Scientist: The target is a DUF4097 family beta strand repeat protein from Streptomyces: MKLRTSNGDVTVEDARGGAIDARTSNGEMTIDTAAPQNIKARTTNGNLTVTAPPATDRISADDSQGDKEVAFKDDPSGKYRLDLSTTNGDLTVGPGD

The starting nanobody, numbered sequentially, is: QVQLQESGGGLVQAGGSLRLSCAASGSSLSDYDVGWYRQAPGKLRELVAAIYTRGYTYYADSVKGRFTISRDNAKNTVYLQMNSLKAEDTAVYYCNADRNRGREDIDYWGQGTQVTVSS

Folding the sequences together gives this model.
Amino acid sequence: MKLRTSNGDVTVEDARGGAIDARTSNGEMTIDTAAPQNIKARTTNGNLTVTAPPATDRISADDSQGDKEVAFKDDPSGKYRLDLSTTNGDLTVGPGD
Amino acid sequence: QVQLQESGGGLVQAGGSLRLSCAASGSSLSDYDVGWYRQAPGKLRELVAAIYTRGYTYYADSVKGRFTISRDNAKNTVYLQMNSLKAEDTAVYYCNADRNRGREDIDYWGQGTQVTVSS
Repeated sequence: MKLRTSNGDVTVEDARGGAIDARTSNGEMTIDTAAPQNIKARTTNGNLTVTAPPATDRISADDSQGDKEVAFKDDPSGKYRLDLSTTNGDLTVGPGD
Repeated sequence: QVQLQESGGGLVQAGGSLRLSCAASGSSLSDYDVGWYRQAPGKLRELVAAIYTRGYTYYADSVKGRFTISRDNAKNTVYLQMNSLKAEDTAVYYCNADRNRGREDIDYWGQGTQVTVSS
């Protein structure tokens, strides 16, 4: 799944496999997965929220100017990769509430 | 600063049990996400079990039903109870405490304790 926009929110709900590659410049990005999968997600000016089932993934989460909360421990042996970034927003990745 | 000291490793026969301890000084472990990792020679380090500040736990599929992670805040210690041990559980086990929240990327490791499971 590839999603690209410049000025719009990106919302992915209940994804159950397949790689996700999502990018926007000026918008909120919300990704909710129900199964382990590769996720690449980027925004510049917006919050990035990834909700996934508890798993042992390889995690790279970068937030240059905002706050981040990474509620999964990184597992170098993980089968899937979470590659997440925002510049001017908050970044949250975890199992949800 | 947080210092972590693992203990409880050793040699055990397959099917046996061990309890690993991760004792902390310098700060309360209740403020950190704590995990047990293991690494066997020639393999990548892998996350075995974790207990998160919000109280939920995680177990790798290879240890579910056999290992239990727990926290004793009064002793500032996290435990890994390992039951029904198998030869493939042989590794150096490491305790990790981290906190990736706000502008903090905090990460502490113990020095490791060897677990050897004989047939």

Colleague: Every structure and outcome here is computed, and none comes from an assay.

Scientist: Does Y56Q+G102R make this binder stickier to the target?

Colleague: No, it is predicted to be far less sticky. In CDR2, Q56 still touches target P95 but loses the tyrosine's hydrogen bond to the target A71 backbone. In CDR3, R102 keeps the glycine's backbone bond to target K68 and adds a salt bridge to D67, so the contacts don't readily explain such a large drop.

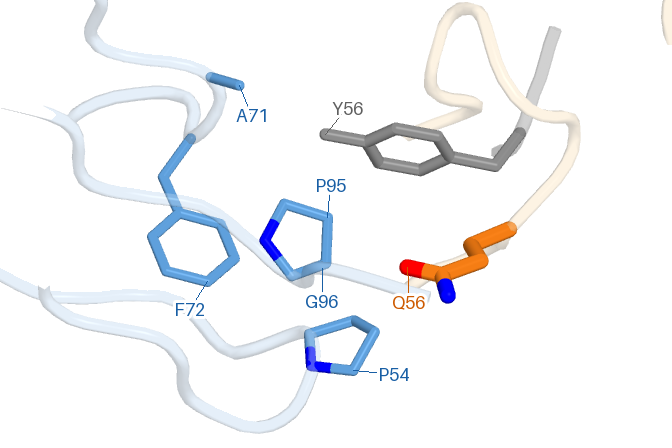
Y56Q near target A71 and P95, with the old side chain gray, the new one orange and target residues blue. The close-ups each come from a single predicted structure, whose polar contacts are dashed; the description keeps to bonds found in a majority of the models.

Scientist: Rate D33Y+Y52M+R103L as a modification to binding.

Colleague: Very harmful, most likely, with no reliable binding pose predicted. In the parent sequence, Y52 lies against target A71, F72 and K73 and hydrogen-bonds to the K73 backbone. Methionine lacks its ring and hydroxyl, though the changes at 33 in CDR1 and 103 in CDR3 could also contribute.

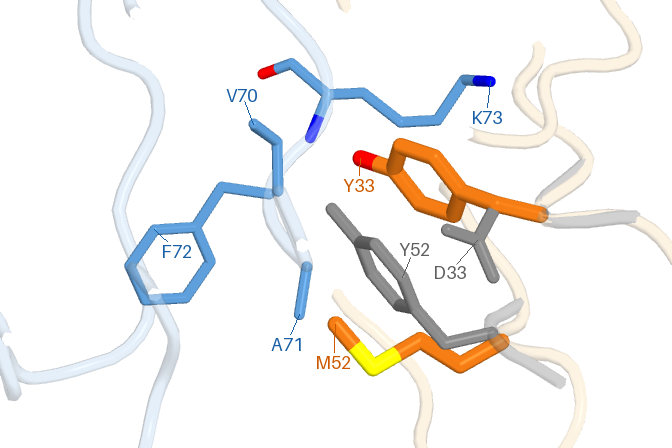
Y52M and D33Y overlaid on the parent's pose, near target A71, F72 and K73.

Scientist: Is G35E+N96L+A97P worth synthesizing if my goal is tighter binding?

Colleague: No, it is predicted to bind much worse, and its placement is uncertain. All three positions sit near target K73. Leucine cannot reproduce the hydrogen bond from N96 to that lysine, glutamate needs room that glycine doesn't, and proline may distort the base of CDR3.

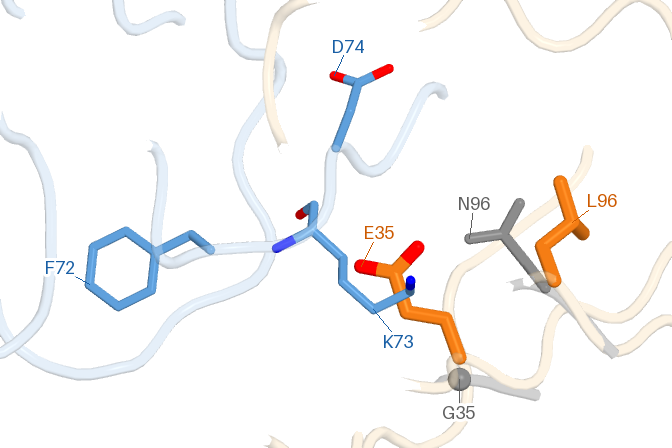
G35E and N96L overlaid on the parent's pose, near target K73 and D74.

Scientist: I only have budget for variants that improve binding. Does Y58W+N100L+D105Y qualify?

Colleague: It doesn't; predicted binding falls sharply, leaving no trustworthy pose. Tyrosine cannot replace the salt bridge from D105 to target K68. Tryptophan may also fit poorly where Y58 rests on target P54, A55 and T56.

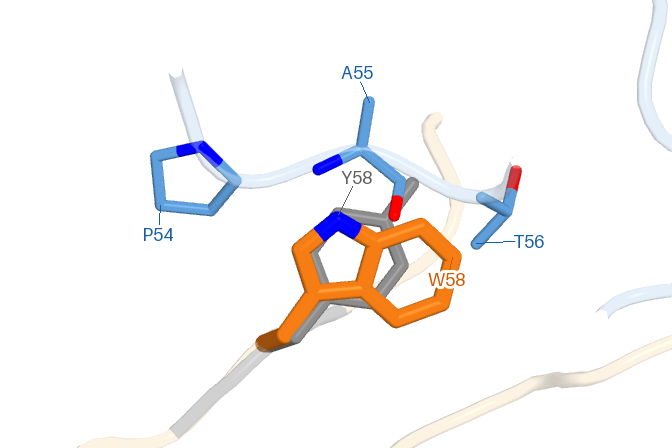
Y58W overlaid on the parent's pose, beside target P54, A55 and T56.

Scientist: Does D33V+N100P+R101K make it stickier?

Colleague: No, far less sticky in the prediction, with no settled pose. N100 pairs backbone to backbone with target V70, along a strand. Proline has no amide hydrogen and suits such pairing poorly, making it a plausible but unproven cause.

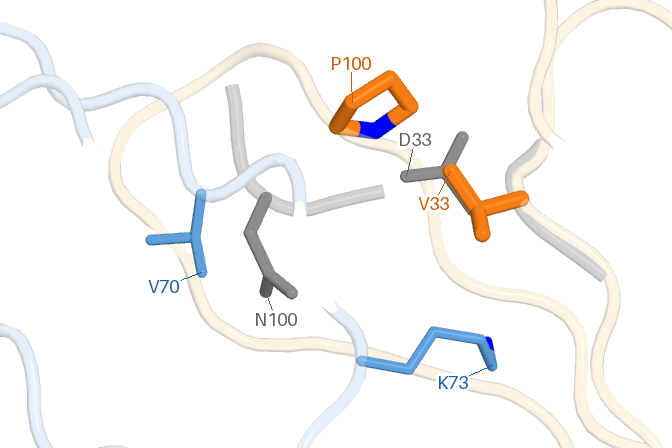
N100P and D33V overlaid on the parent's pose, near target V70 and K73.

Scientist: How would you rate D98L+D105W?

Colleague: Strongly harmful, most likely; no clear complex is predicted. These CDR3 aspartates form salt bridges, D98 with target K73 and D105 with target K68. Hydrophobic replacements probably leave those lysines short of charged partners.

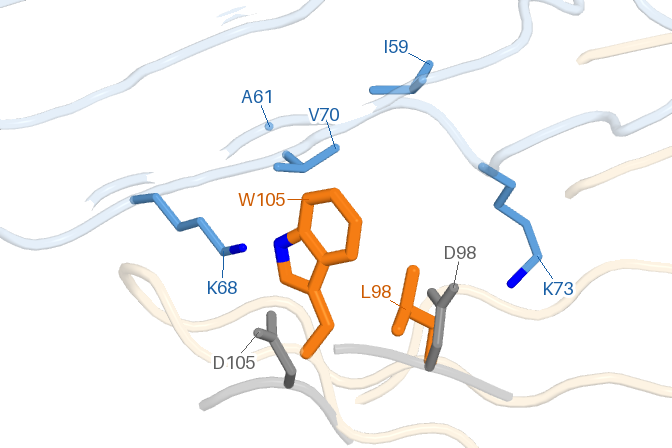
D105W and D98L overlaid on the parent's pose, near target K68, V70 and K73.

Scientist: Is Y52A+Y58F+R103Y worth making for tighter binding?

Colleague: No, it probably binds much worse, and the predicted pose is unreliable. Y58F removes only a hydroxyl, but Y52A strips away the ring covering target A71 through K73. The hydrogen bond from R103 to the target G66 backbone is also at risk.

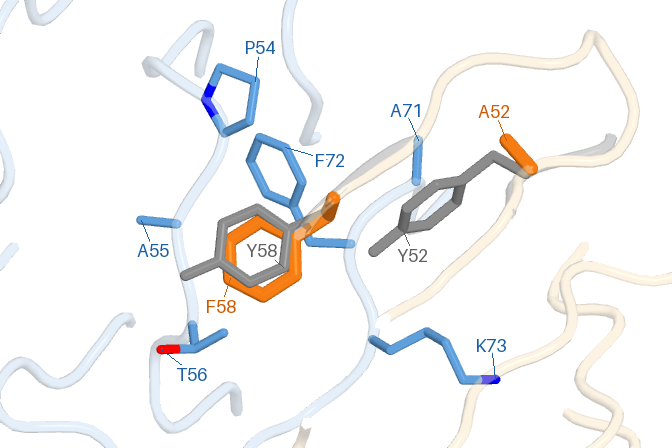
Y58F and Y52A overlaid on the parent's pose, near target P54, T56, F72 and K73.

Scientist: Does Y56D+R101E+R103T earn a place in my budget?

Colleague: It doesn't; computed binding drops steeply, with no dependable pose. Aspartate puts a charge where Y56 meets nonpolar target P95, and R101E puts another near target E69. The added negative charge may suit this acidic target poorly.

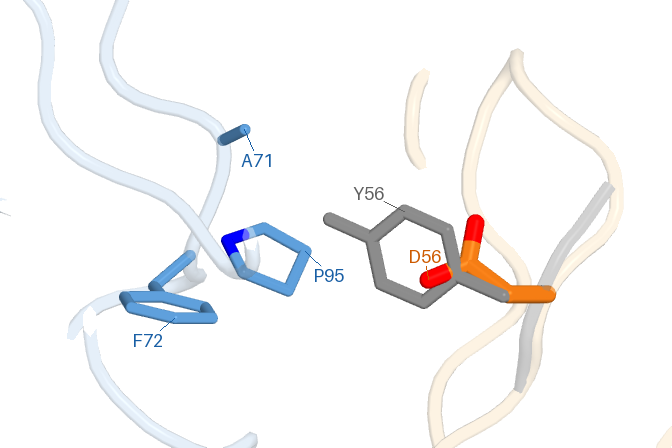
Y56D overlaid on the parent's pose, near target A71, F72 and P95.

Scientist: Is the binder stickier with Y56Q+Y58N?

Colleague: No, it is predicted to be about equally sticky, so the parent sequence stays. Q56 loses the bond to target A71 and only grazes P95 and G96. N58 gives up target T56 but keeps P54 and A55, adding a hydrogen bond to the A55 backbone. Binder A50 and R101 also gain contact with target K73 and E69, respectively. Since Y56Q is tolerated here, G102R looks the likelier problem in the first candidate, unless N58 is compensating.

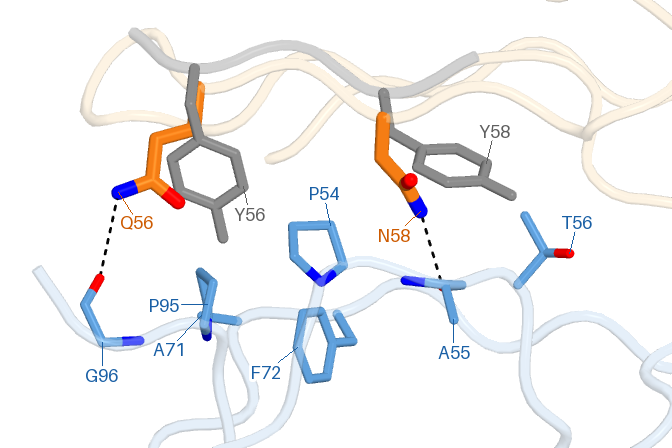
Y58N and Y56Q near target P54, A55, T56 and P95.

Scientist: Rate D33S+D98R+D105N for me.

Colleague: Very harmful, most likely, and no convincing pose emerges. Asparagine removes the charge paired with target K68, while arginine at 98 faces target K73 with a like charge. That again suggests these lysines favor acidic partners.

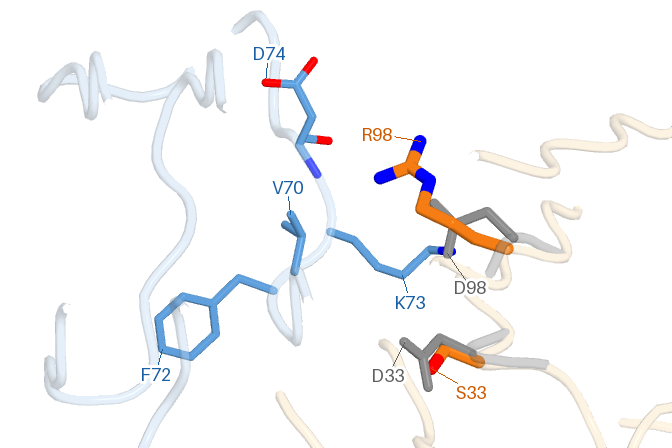
D33S and D98R overlaid on the parent's pose, near target K73 and D74.

Scientist: Would V34I+Y52P be worth synthesizing?

Colleague: No, binding is expected to be far weaker, with the pose unresolved. V34 only brushes target K73, and isoleucine is a modest change. Proline at 52 seems more disruptive, removing the tyrosine's ring and hydroxyl from beside that lysine while constraining CDR2.

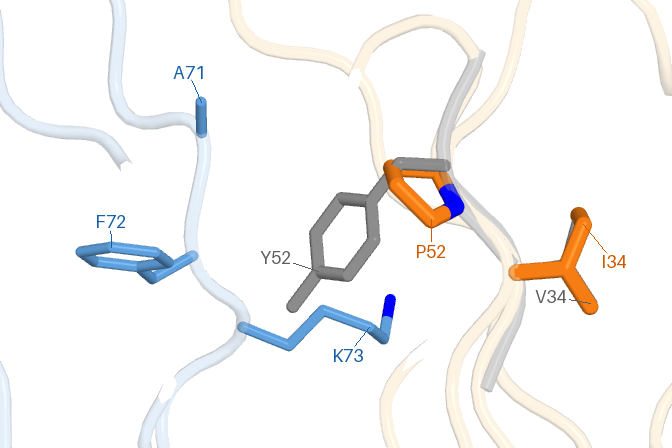
Y52P and V34I overlaid on the parent's pose, near target A71, F72 and K73.

Scientist: On the same budget, does D33S+E104Y qualify?

Colleague: It doesn't; predicted binding goes far down, and the pose is doubtful. D33 bonds to target K73 through backbone, which serine could preserve, and E104 has no stable target contact. The contacts don't explain this one.

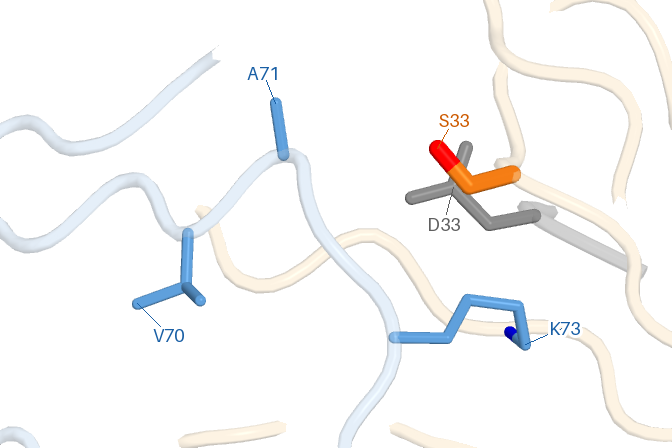
D33S near target V70, A71 and K73.

Scientist: Does D33V+Y56N+G102S add stickiness?

Colleague: No, it is modelled as much less sticky, without a firm pose. Asparagine may be too short to reach target A71 as Y56 does. Serine might disturb the backbone shape that lets G102 pair with target K68, but the effects cannot be separated.

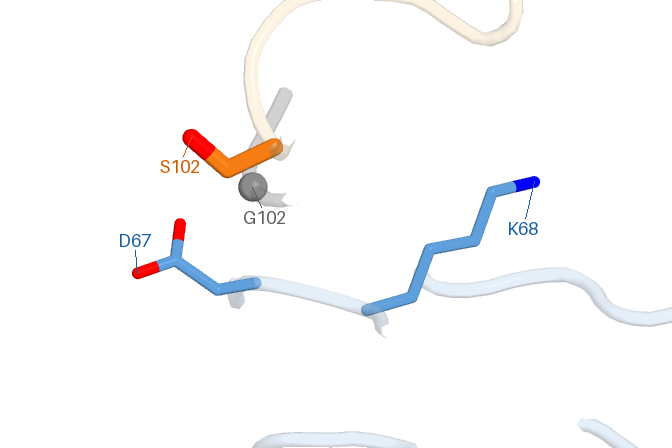
G102S overlaid on the parent's pose, beside target D67 and K68.

Scientist: What is your rating of D98R+N100S+G102R?

Colleague: Severely harmful, most likely, with no credible pose predicted. It reverses the charge facing target K73 and changes both residues that pair with the target backbone at V70 and K68. Charge repulsion and an altered CDR3 shape are both plausible.

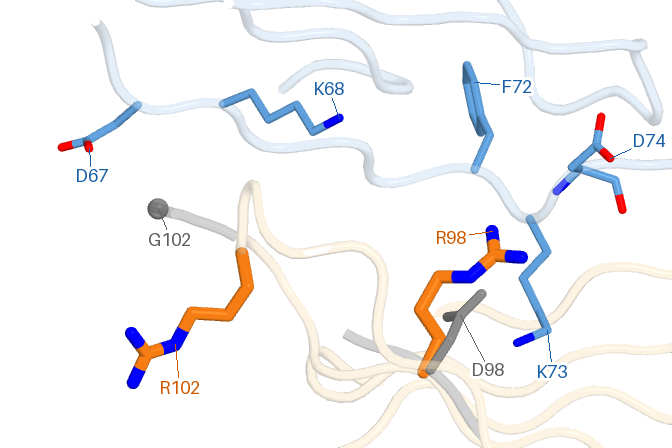
G102R and D98R overlaid on the parent's pose, near target D67, K68 and K73.

Scientist: Is Y56S+Y58N+R103G worth making?

Colleague: No, it probably binds far worse, and the prediction cannot place it reliably. Y58N was tolerated alongside Q56, so suspicion falls on the others. Serine offers little surface to target P95, and glycine may loosen the loop where R103 bonds to target G66.

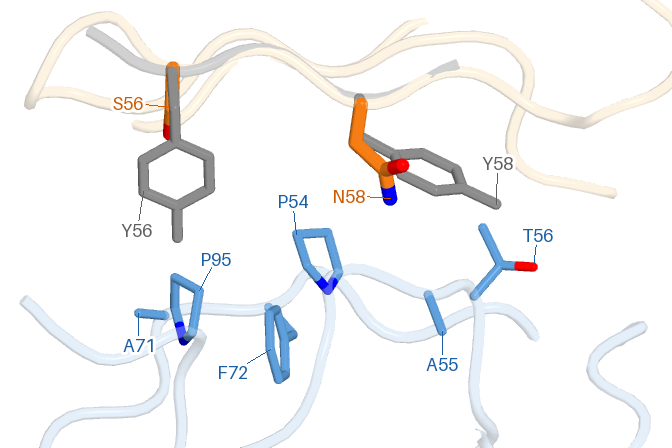
Y58N and Y56S overlaid on the parent's pose, near target P54, A55, A71 and P95.

Scientist: Does G35L+Y52V+Y58W qualify for my budget?

Colleague: It doesn't; expected binding falls heavily, with no secure pose. Valine cannot supply the hydrogen bond from Y52 to target K73, and leucine at 35 may crowd that same lysine. Tryptophan again adds bulk beside target P54 through T56.

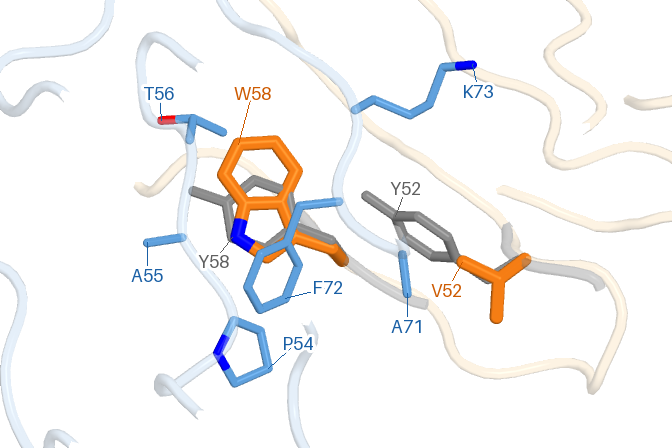
Y58W and Y52V overlaid on the parent's pose, near target P54, T56, F72 and K73.

Scientist: Does Y56F+Y58L make the binder stickier?

Colleague: Yes, it is predicted to be stickier, and it becomes the parent sequence. F56 gives up the hydrogen bond to target A71 but now nestles against P54 and F72 as well as P95. L58 keeps the tyrosine's contacts with target P54, A55 and T56. This largely nonpolar patch appears to suit hydrophobic side chains, though neither mutation is tested alone.

In the framework, R45 gains a backbone hydrogen bond to target S77, while L44 loses touch with S77 and L47 with target K73.

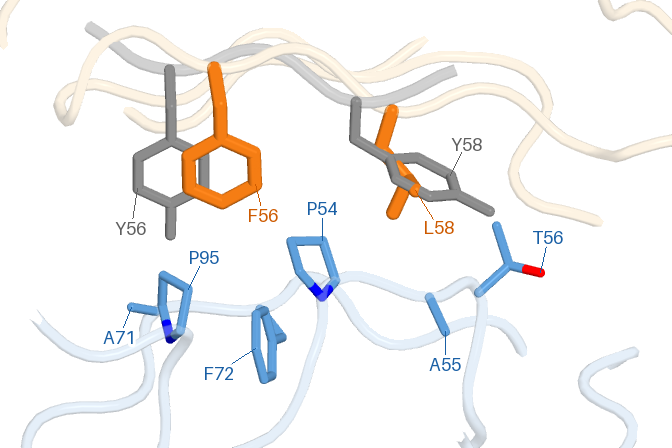
Y58L and Y56F near target P54, A55, T56, F72 and P95.

Scientist: Rate D33G+R54W+Y59H on top of that.

Colleague: Beneficial, most likely, so this is the new parent sequence. R54 had been touching target P95 and hydrogen-bonding to the G96 backbone. W54 drops that bond and spreads across target A71, F72 and P95, taking over contacts from binder Y52 and F56. G33 no longer presses against target K73 but keeps the backbone bond, and binder L47 regains contact with that lysine. Y59 only skimmed target T56, and H59 makes no lasting contact.

The broad tryptophan ring on a nonpolar surface is an appealing explanation, but the gain belongs to the three mutations together.

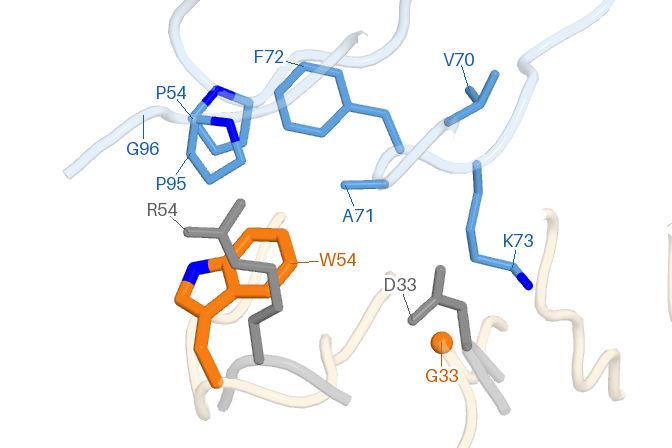
R54W and D33G near target A71, F72, K73 and P95.

Scientist: Is adding G33F+G102V worthwhile for tighter binding?

Colleague: No, it is predicted to bind much worse, so neither is kept. Both backbone bonds survive, and F33 adds contact with target A71 and K73, as V102 does with K68. However, binder W54 loses target A71 and F72, and binder Y52 no longer rests against K73. The phenylalanine may displace these neighbors, although valine could also strain CDR3.

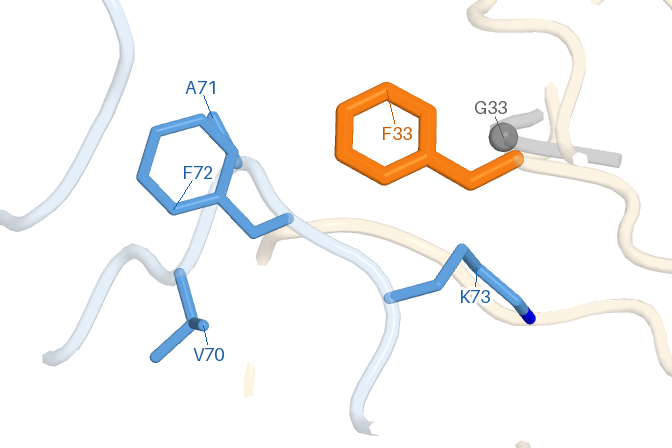
G33F near target V70, A71, F72 and K73.

Scientist: Which design comes out best overall?

Colleague: The one carrying D33G+R54W+Y56F+Y58L+Y59H, which has a confidently modelled interface and is predicted to bind far better than the starting nanobody.

Its sequence is: QVQLQESGGGLVQAGGSLRLSCAASGSSLSDYGVGWYRQAPGKLRELVAAIYTWGFTLHADSVKGRFTISRDNAKNTVYLQMNSLKAEDTAVYYCNADRNRGREDIDYWGQGTQVTVSS

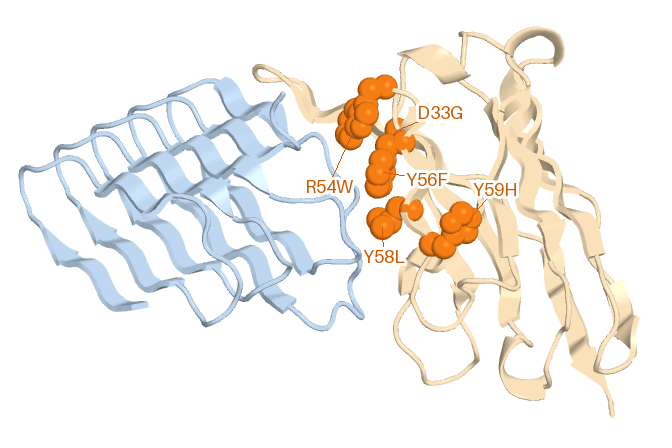
The whole final complex, with the target pale blue, the binder pale orange and side chains that differ from the start as orange spheres.

Scientist: What does this target want from a binder?

Colleague: The predictions favor surrounding target K73. Binder D98 supplies a negative charge, N96 a hydrogen bond and G33 a backbone bond, while Y37, L47 and Y52 enclose it. Framework residues Y37, L47 and R45 also bond to target D74, D75 and S77, respectively.

They favor a CDR3 that follows the target strand, with backbone pairing from N100 to V70 and G102 to K68, an acidic D105 for K68, and R103 bonding to the S64 and G66 backbone. In CDR2, they favor hydrophobic side chains, with W54 over target A71, F72 and P95, F56 against P54, and L58 along P54 through T56.

They disfavor replacing Y52 or G102, removing or reversing the charges at 98 and 105, introducing proline at the interface, and crowding positions 33 and 35. Every candidate combines mutations, so these cautions are inferences from recurring patterns.